Interface swaps in a minibinder designed against a RelE/ParE family toxin

The target, a type II toxin-antitoxin system RelE/ParE family toxin from Lactobacillaceae: MIAYMLSLSMKRVQFIFDKNSDGDSDFADFLDSVPKKERTKLVSVIQKIQEVGLQEAFKMQWAAKLEDNLYEIRTRIGKEYLRGIYFHLEENQYVITHGFKKKTNKTPLKELDRGRQRRDRFMENNN

The starting design, a 76-residue minibinder: EEEEEILKALDDDDMDFQEEGMILYKYALAELQKKGYSKEEADELFIKFAEEKLNSQDLETAKERFEAVKAFVAEQ

Here is the predicted structure of the unmutated complex.
Amino acid sequence: MIAYMLSLSMKRVQFIFDKNSDGDSDFADFLDSVPKKERTKLVSVIQKIQEVGLQEAFKMQWAAKLEDNLYEIRTRIGKEYLRGIYFHLEENQYVITHGFKKKTNKTPLKELDRGRQRRDRFMENNN
Amino acid sequence: EEEEEILKALDDDDMDFQEEGMILYKYALAELQKKGYSKEEADELFIKFAEEKLNSQDLETAKERFEAVKAFVAEQ
């Protein structure tokens, strides 16, 4: 019982990074490719969503649904819009497929296709 | 009057993006509760609205999203 109370800071949802057969993560590579301020912001947003849950995140537009079981995590620093594409795996576990910078008003179709492909690959390999 | 203060805050390029989203939600919640909705009812309505309308790529600025939120509240 006390452990449950001390775990109030524990995650309501958990994000894990998708990895290819070589163990490389597109999302980790993206995080390494951006300036520290942008990396720190996006990571902190992910951590916050894990703490407060996705219902709260959707209300505040920190996350958005793109299509059936494909979503994006959203933040901005200055004029740089950062996105992380994710999907629901099971229970409170979600998988981030990759990240990108959004320069204009639409999520590029290429990034949607990439997210779909990585989700479908993940589900085939783990179900 | 309060709308003018919100618009000024939302037009600030230095404002934290996550705070912008919180401002829009809190505005909608307050307005829906004035109309008699419970917090749970307002949250359910707002989440559905946000998913269906507020996620539009055409609403890129906080001001555009605020106008959409105002219209949504007025319709309830």

The site combines nonpolar target side chains (Phe58, Met60, Trp62) with many basic ones, including Lys41, Lys59, Lys65, Arg74, Arg76, Arg83 and Lys102. The binder's second helix lies against target Met60, Trp62 and the strand from Arg74 to Arg76, while its third helix runs past target Lys59, Gln61, Ala64 and Lys65. All structures and binding effects here are model predictions, and experiments might show otherwise. Every swap is made in the binder, starting from the best design so far.

The first variant, Asp16Trp with Gln18Asp and Met22Val, is predicted to bind worse than the start. Originally, binder Asp16 pairs with target Lys41, binder Gln18 hydrogen-bonds to target Lys41 and Thr75, and binder Met22 rests on target Met60 and Trp62. The variant cannot be placed reliably, so which interactions survive is unknown.

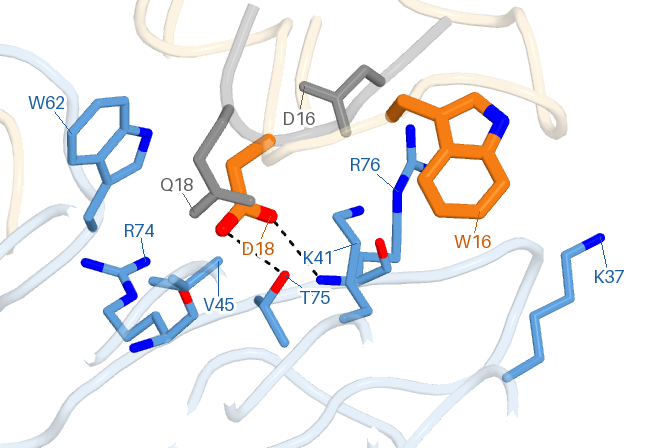
Gln18Asp and Asp16Trp near target Lys41, Trp62 and Thr75, with old side chains in gray, new ones in orange and target residues in blue. Only one of the repeated predictions is pictured each time, with dashes for its possible hydrogen bonds; the text follows the consensus of the predictions, so the two can differ.

With Asp16Gln, Gly21Trp and Ala50Leu, predicted affinity is far lower, and no dependable binding mode emerges. Binder position 16 loses the charge that paired with target Lys41, and tryptophan may be too large where glycine only grazed target Met60.

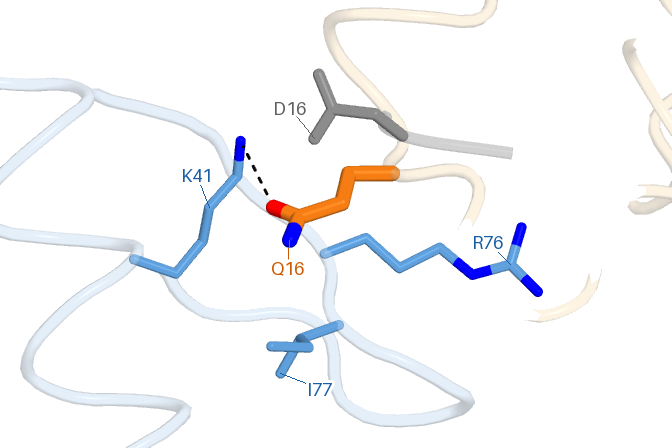
Asp16Gln beside target Lys41, Arg76 and Ile77.

A variant carrying Phe17Tyr, Asp43Glu and Glu51Tyr scores below the start. Binder Tyr17 adds hydrogen bonds to target Arg83 and Asn105. However, binder Glu43, though still paired with target Lys59, approaches the like-charged target Glu56, and binder Tyr51 trades a salt bridge with target Lys65 for packing. Binder Gln18 also loses backbone hydrogen bonds, and these costs may outweigh the gains.

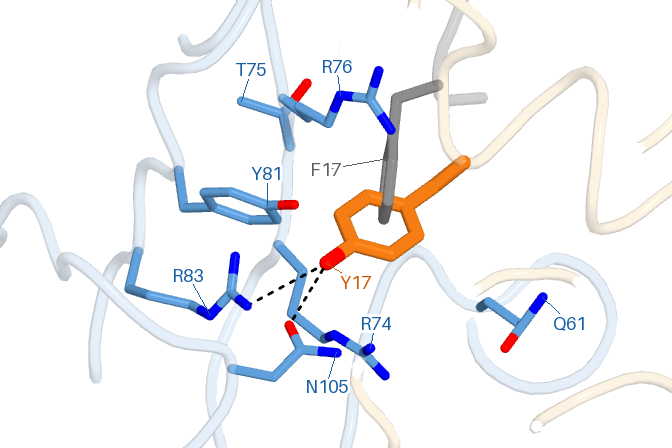
Phe17Tyr among target Arg74, Arg76, Arg83 and Asn105.

Lys39Phe, Ala50Met and Asn55Val together are expected to give a much weaker binder. Any benefit of removing a positive charge near target Lys59 may be offset by crowding at binder position 50, or by putting a poor helix former where binder Asn55 met target Ala64. The complex is too uncertain to tell.

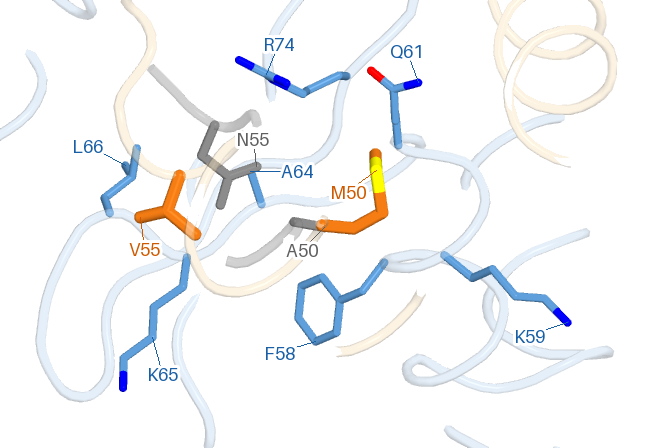
Asn55Val and Ala50Met near target Phe58, Gln61 and Ala64.

Pairing Tyr25Arg with Ala50Leu lowers predicted affinity. Binder Tyr25 hydrogen-bonds to target Lys59, whereas arginine puts a like charge beside it, a plausible cause. Binder Leu50 fits against target Lys59 and Gln61, so leucine here does not always prevent docking.

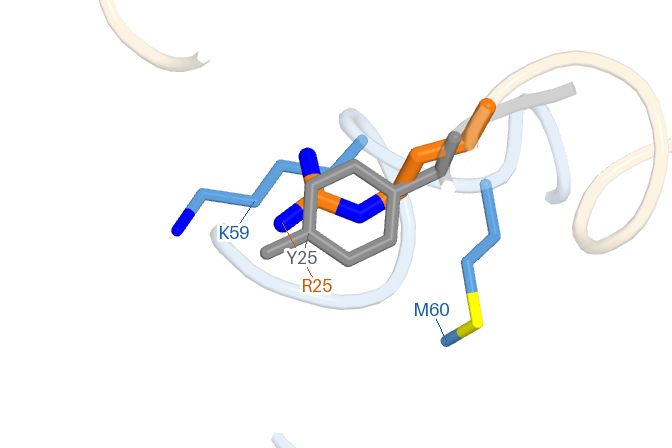
Tyr25Arg beside target Lys59 and Met60.

The Phe17Ser and Leu54Asn variant is predicted to bind worse. Serine hydrogen-bonds to target Thr75 but cannot cover the strand from Arg74 to Arg76 as the ring did, and asparagine gives up leucine's contact with target Gln61. The binder shifts, suggesting that one or both larger side chains help seat it.

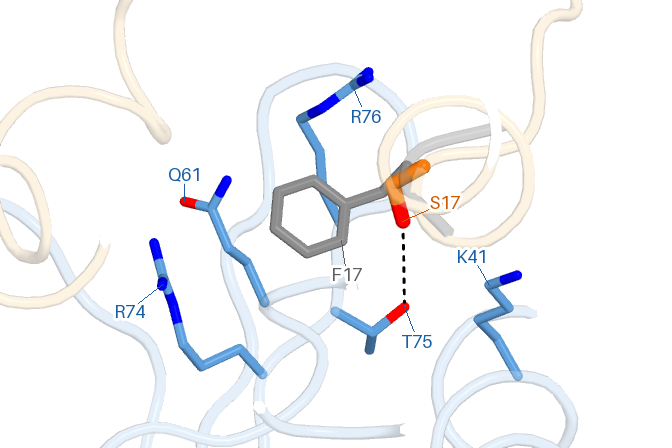
Phe17Ser by target Arg74, Thr75 and Arg76.

Glu20Met, Asp43Gly and Ala50Arg together score far below the start. The swaps remove the acids that paired with target Arg76 and Lys59 and add a positive charge facing a basic surface. Poorer charge matching is a likely reason, although the bound arrangement is unreliable.

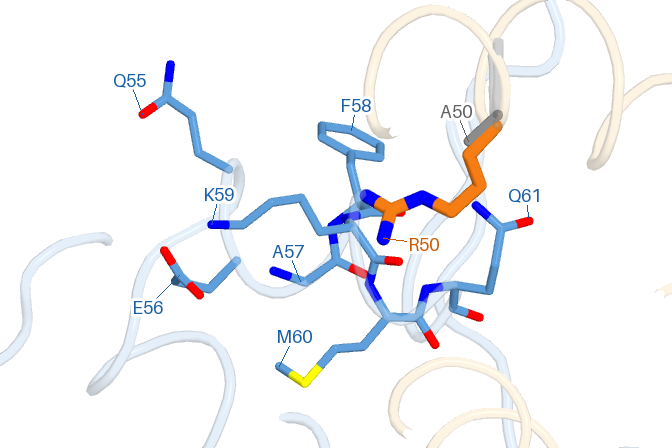
Ala50Arg near target Phe58, Lys59 and Gln61, with the variant overlaid on the earlier design's pose.

Predicted affinity is also lower for Glu20Asp with Asn55Trp. The shorter acid may reach target Arg76 less easily, and tryptophan may not fit beside target Ala64, but there is no trustworthy complex to confirm either idea.

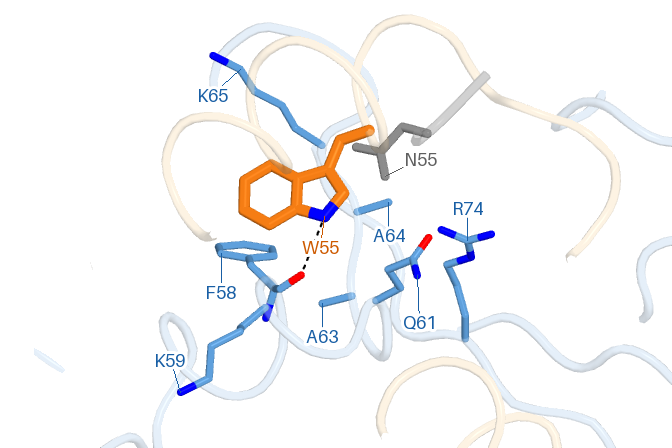
Asn55Trp near target Gln61, Ala64 and Arg74.

The combination of Gln18Asp, Glu20Tyr and Met22Arg scores about level with the start and is not kept. Binder Asp18 replaces glutamine's hydrogen bonds with salt bridges to target Lys41 and Lys48. Binder Tyr20 gives up the bridge to target Arg76 and leans on target Gln61, while binder Arg22 retains target Met60 but not Trp62. Gains and losses appear to cancel.

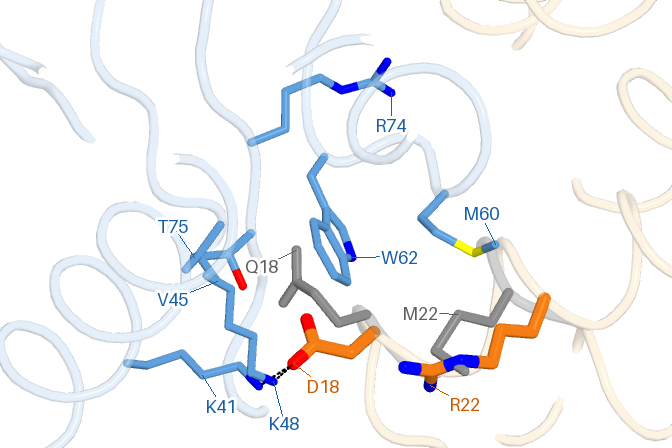
Gln18Asp and Met22Arg among target Lys41, Lys48, Met60 and Trp62.

The variant with Glu2Thr, Phe17Tyr and Gln57Asp is expected to be a stronger binder and becomes the best design so far. Binder Gln57 only brushed target Asn105, whereas aspartate forms a salt bridge with target Lys102, lies against target Asn105 and Lys106, and hydrogen-bonds to target Thr107, despite the nearby target Glu72. Binder Tyr17 packs as phenylalanine did, and binder Thr2 makes no lasting contact. The new contacts center on position 57, but its contribution is not isolated.

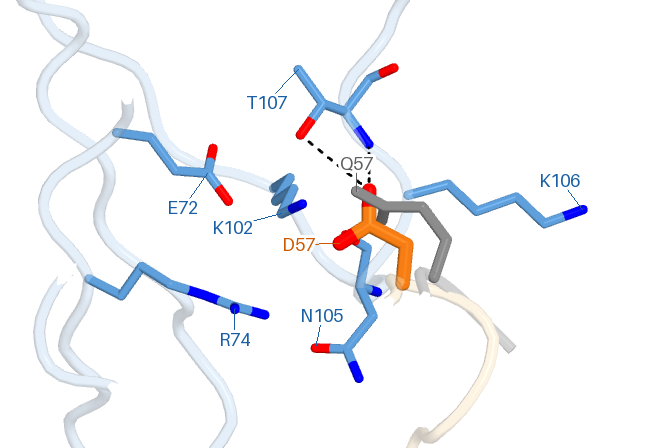
Gln57Asp among target Glu72, Lys102, Asn105 and Thr107.

Applied to this design, Tyr17Phe and Ile47Thr lower predicted affinity. Either ring covers the same target strand, while threonine largely loses isoleucine's contact with target Lys59. That lost packing could explain the drop, though the missing tyrosine hydroxyl may also matter.

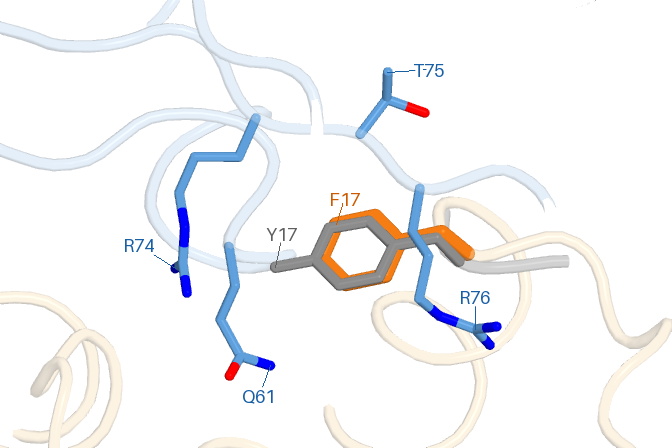
Tyr17Phe by target Gln61, Arg74, Thr75 and Arg76.

Gln18Tyr alone gives far higher predicted affinity and is carried forward. Glutamine's hydrogen bonds to target Trp62, Arg74 and Thr75 give way to a ring resting on target Met60 and Trp62. Nearby, binder Tyr17 gains a hydrogen bond to target Arg83, and binder Glu20 gains one to target Gln61. Covering the nonpolar patch and reseating these neighbors seems to outweigh some lost packing by binder Met22 and Leu54.

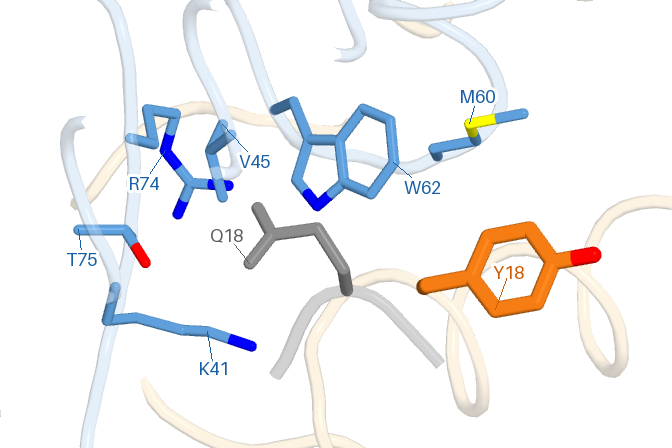
Gln18Tyr near target Lys41, Met60, Trp62 and Thr75.

The single swap Glu51Tyr scores far below the best design so far. Both residues lie against target Phe58 and Lys65, and tyrosine adds packing and a hydrogen bond with target Tyr71. It loses the main-chain hydrogen bond to target Lys65 and the negative charge beside that lysine, which may be worth more.

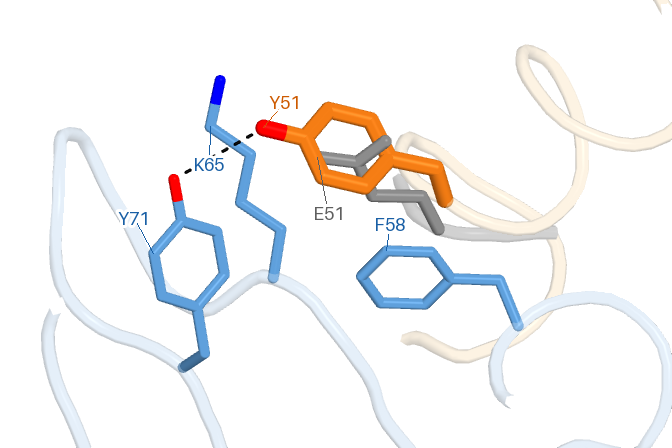
Glu51Tyr beside target Phe58, Lys65 and Tyr71.

With Glu51Pro and Asp57Ala, the design is predicted to bind much worse, and its placement becomes uncertain. Proline probably distorts the third helix where it meets target Lys65. Alanine removes a carboxylate that by now forms salt bridges with target Arg74, Arg83 and Lys102.

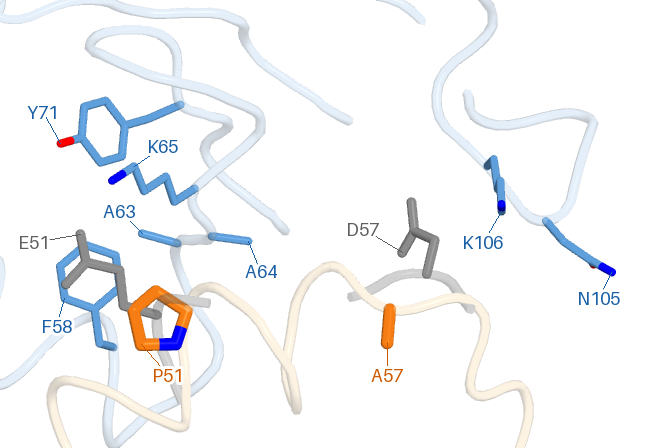
Asp57Ala and Glu51Pro near target Phe58, Lys65 and Asn105, with the variant overlaid on the earlier design's pose.

Asp43Ile is expected to make a weaker binder. Binder Asp43 only skims target Lys59 at this stage, but isoleucine has no stable target contact, and binder Ile47 loses its hold on that lysine too. The acid may help keep the lysine in place.

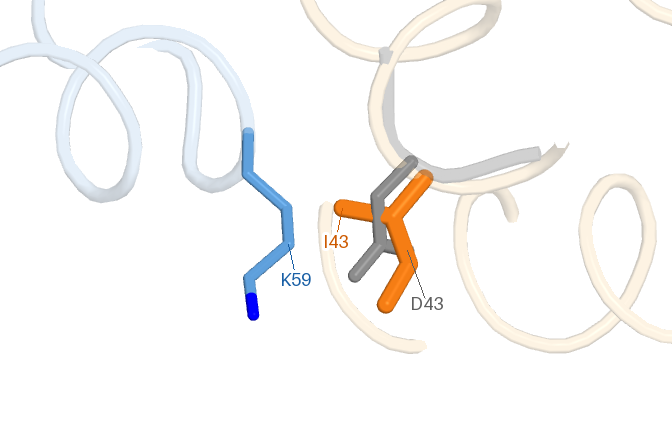
Asp43Ile near target Lys59.

Tyr18Glu with Tyr27Phe scores above the best design so far, and both swaps are kept. Binder Glu18 preserves the packing against target Met60 and Trp62, adding a main-chain hydrogen bond with the former and a hydrogen bond to the latter. Binder position 27 has no persistent target contact before or after, although an effect through the fold cannot be excluded.

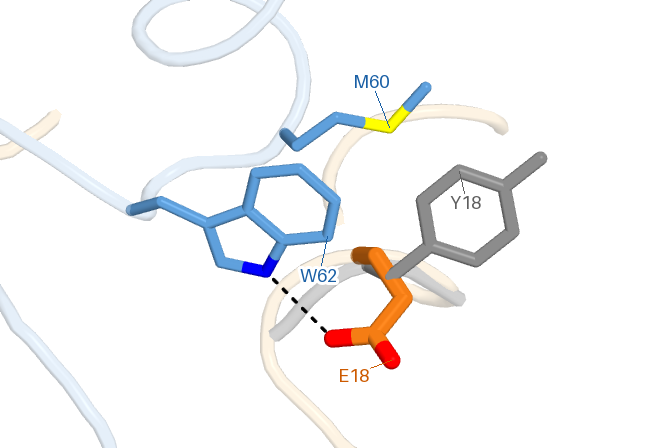
Tyr18Glu beside target Met60 and Trp62.

For Glu51Met, predicted affinity is lower. Methionine keeps the main-chain bond to target Lys65 and the packing against target Phe58 and Lys65, but loses target Tyr71, while binder Asn55 loses a backbone hydrogen bond to target Arg74. Together with the tyrosine result, this suggests that the negative charge itself matters.

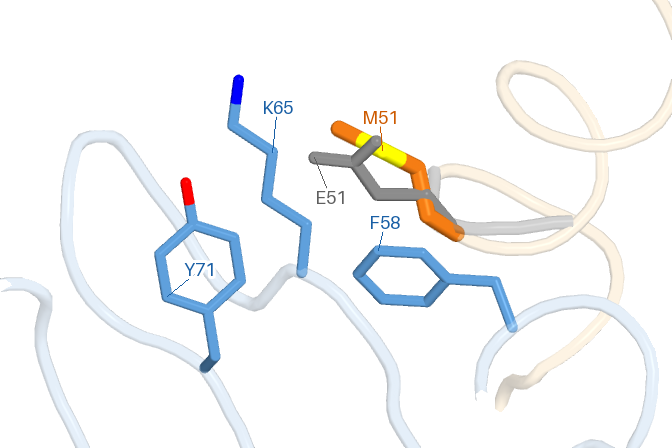
Glu51Met beside target Phe58, Lys65 and Tyr71.

The best design overall carries Glu2Thr, Phe17Tyr, Gln18Glu, Tyr27Phe and Gln57Asp. It is predicted to bind far better than the start, with a confidently modelled interface.

Its sequence: ETEEEILKALDDDDMDYEEEGMILYKFALAELQKKGYSKEEADELFIKFAEEKLNSDDLETAKERFEAVKAFVAEQ

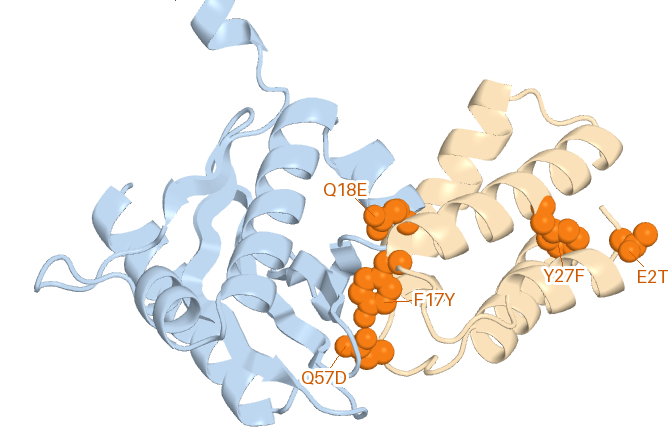
The final complex, with the target in pale blue, the binder in pale orange and side chains that differ from the start as orange spheres.

Against this target, the predictions favor a binder that surrounds close packing with acidic side chains. In the second helix, they favor an aromatic ring at position 17 over target Arg74 to Arg76, with tyrosine also reaching target Arg83. Binder position 18 does best with a side chain that covers target Met60 and Trp62, as tyrosine and glutamate both do. Further along, the favored pairings are binder Asp43 with target Lys59, binder Glu51 with target Phe58, Lys65 and Tyr71, and binder Asp57 with target Arg74, Arg83 and Lys102. Binder Tyr25 and Ile47 help enclose target Lys59.

The predictions disfavor replacing the acids at binder positions 43 and 51 with nonpolar or aromatic residues. Less certainly, because those swaps occur only in combination, they also argue against removing the acid at 16 or 57, shrinking 17 or 47, enlarging 50, putting hydrophobic residues at 55, and adding positive charge beside target Lys59.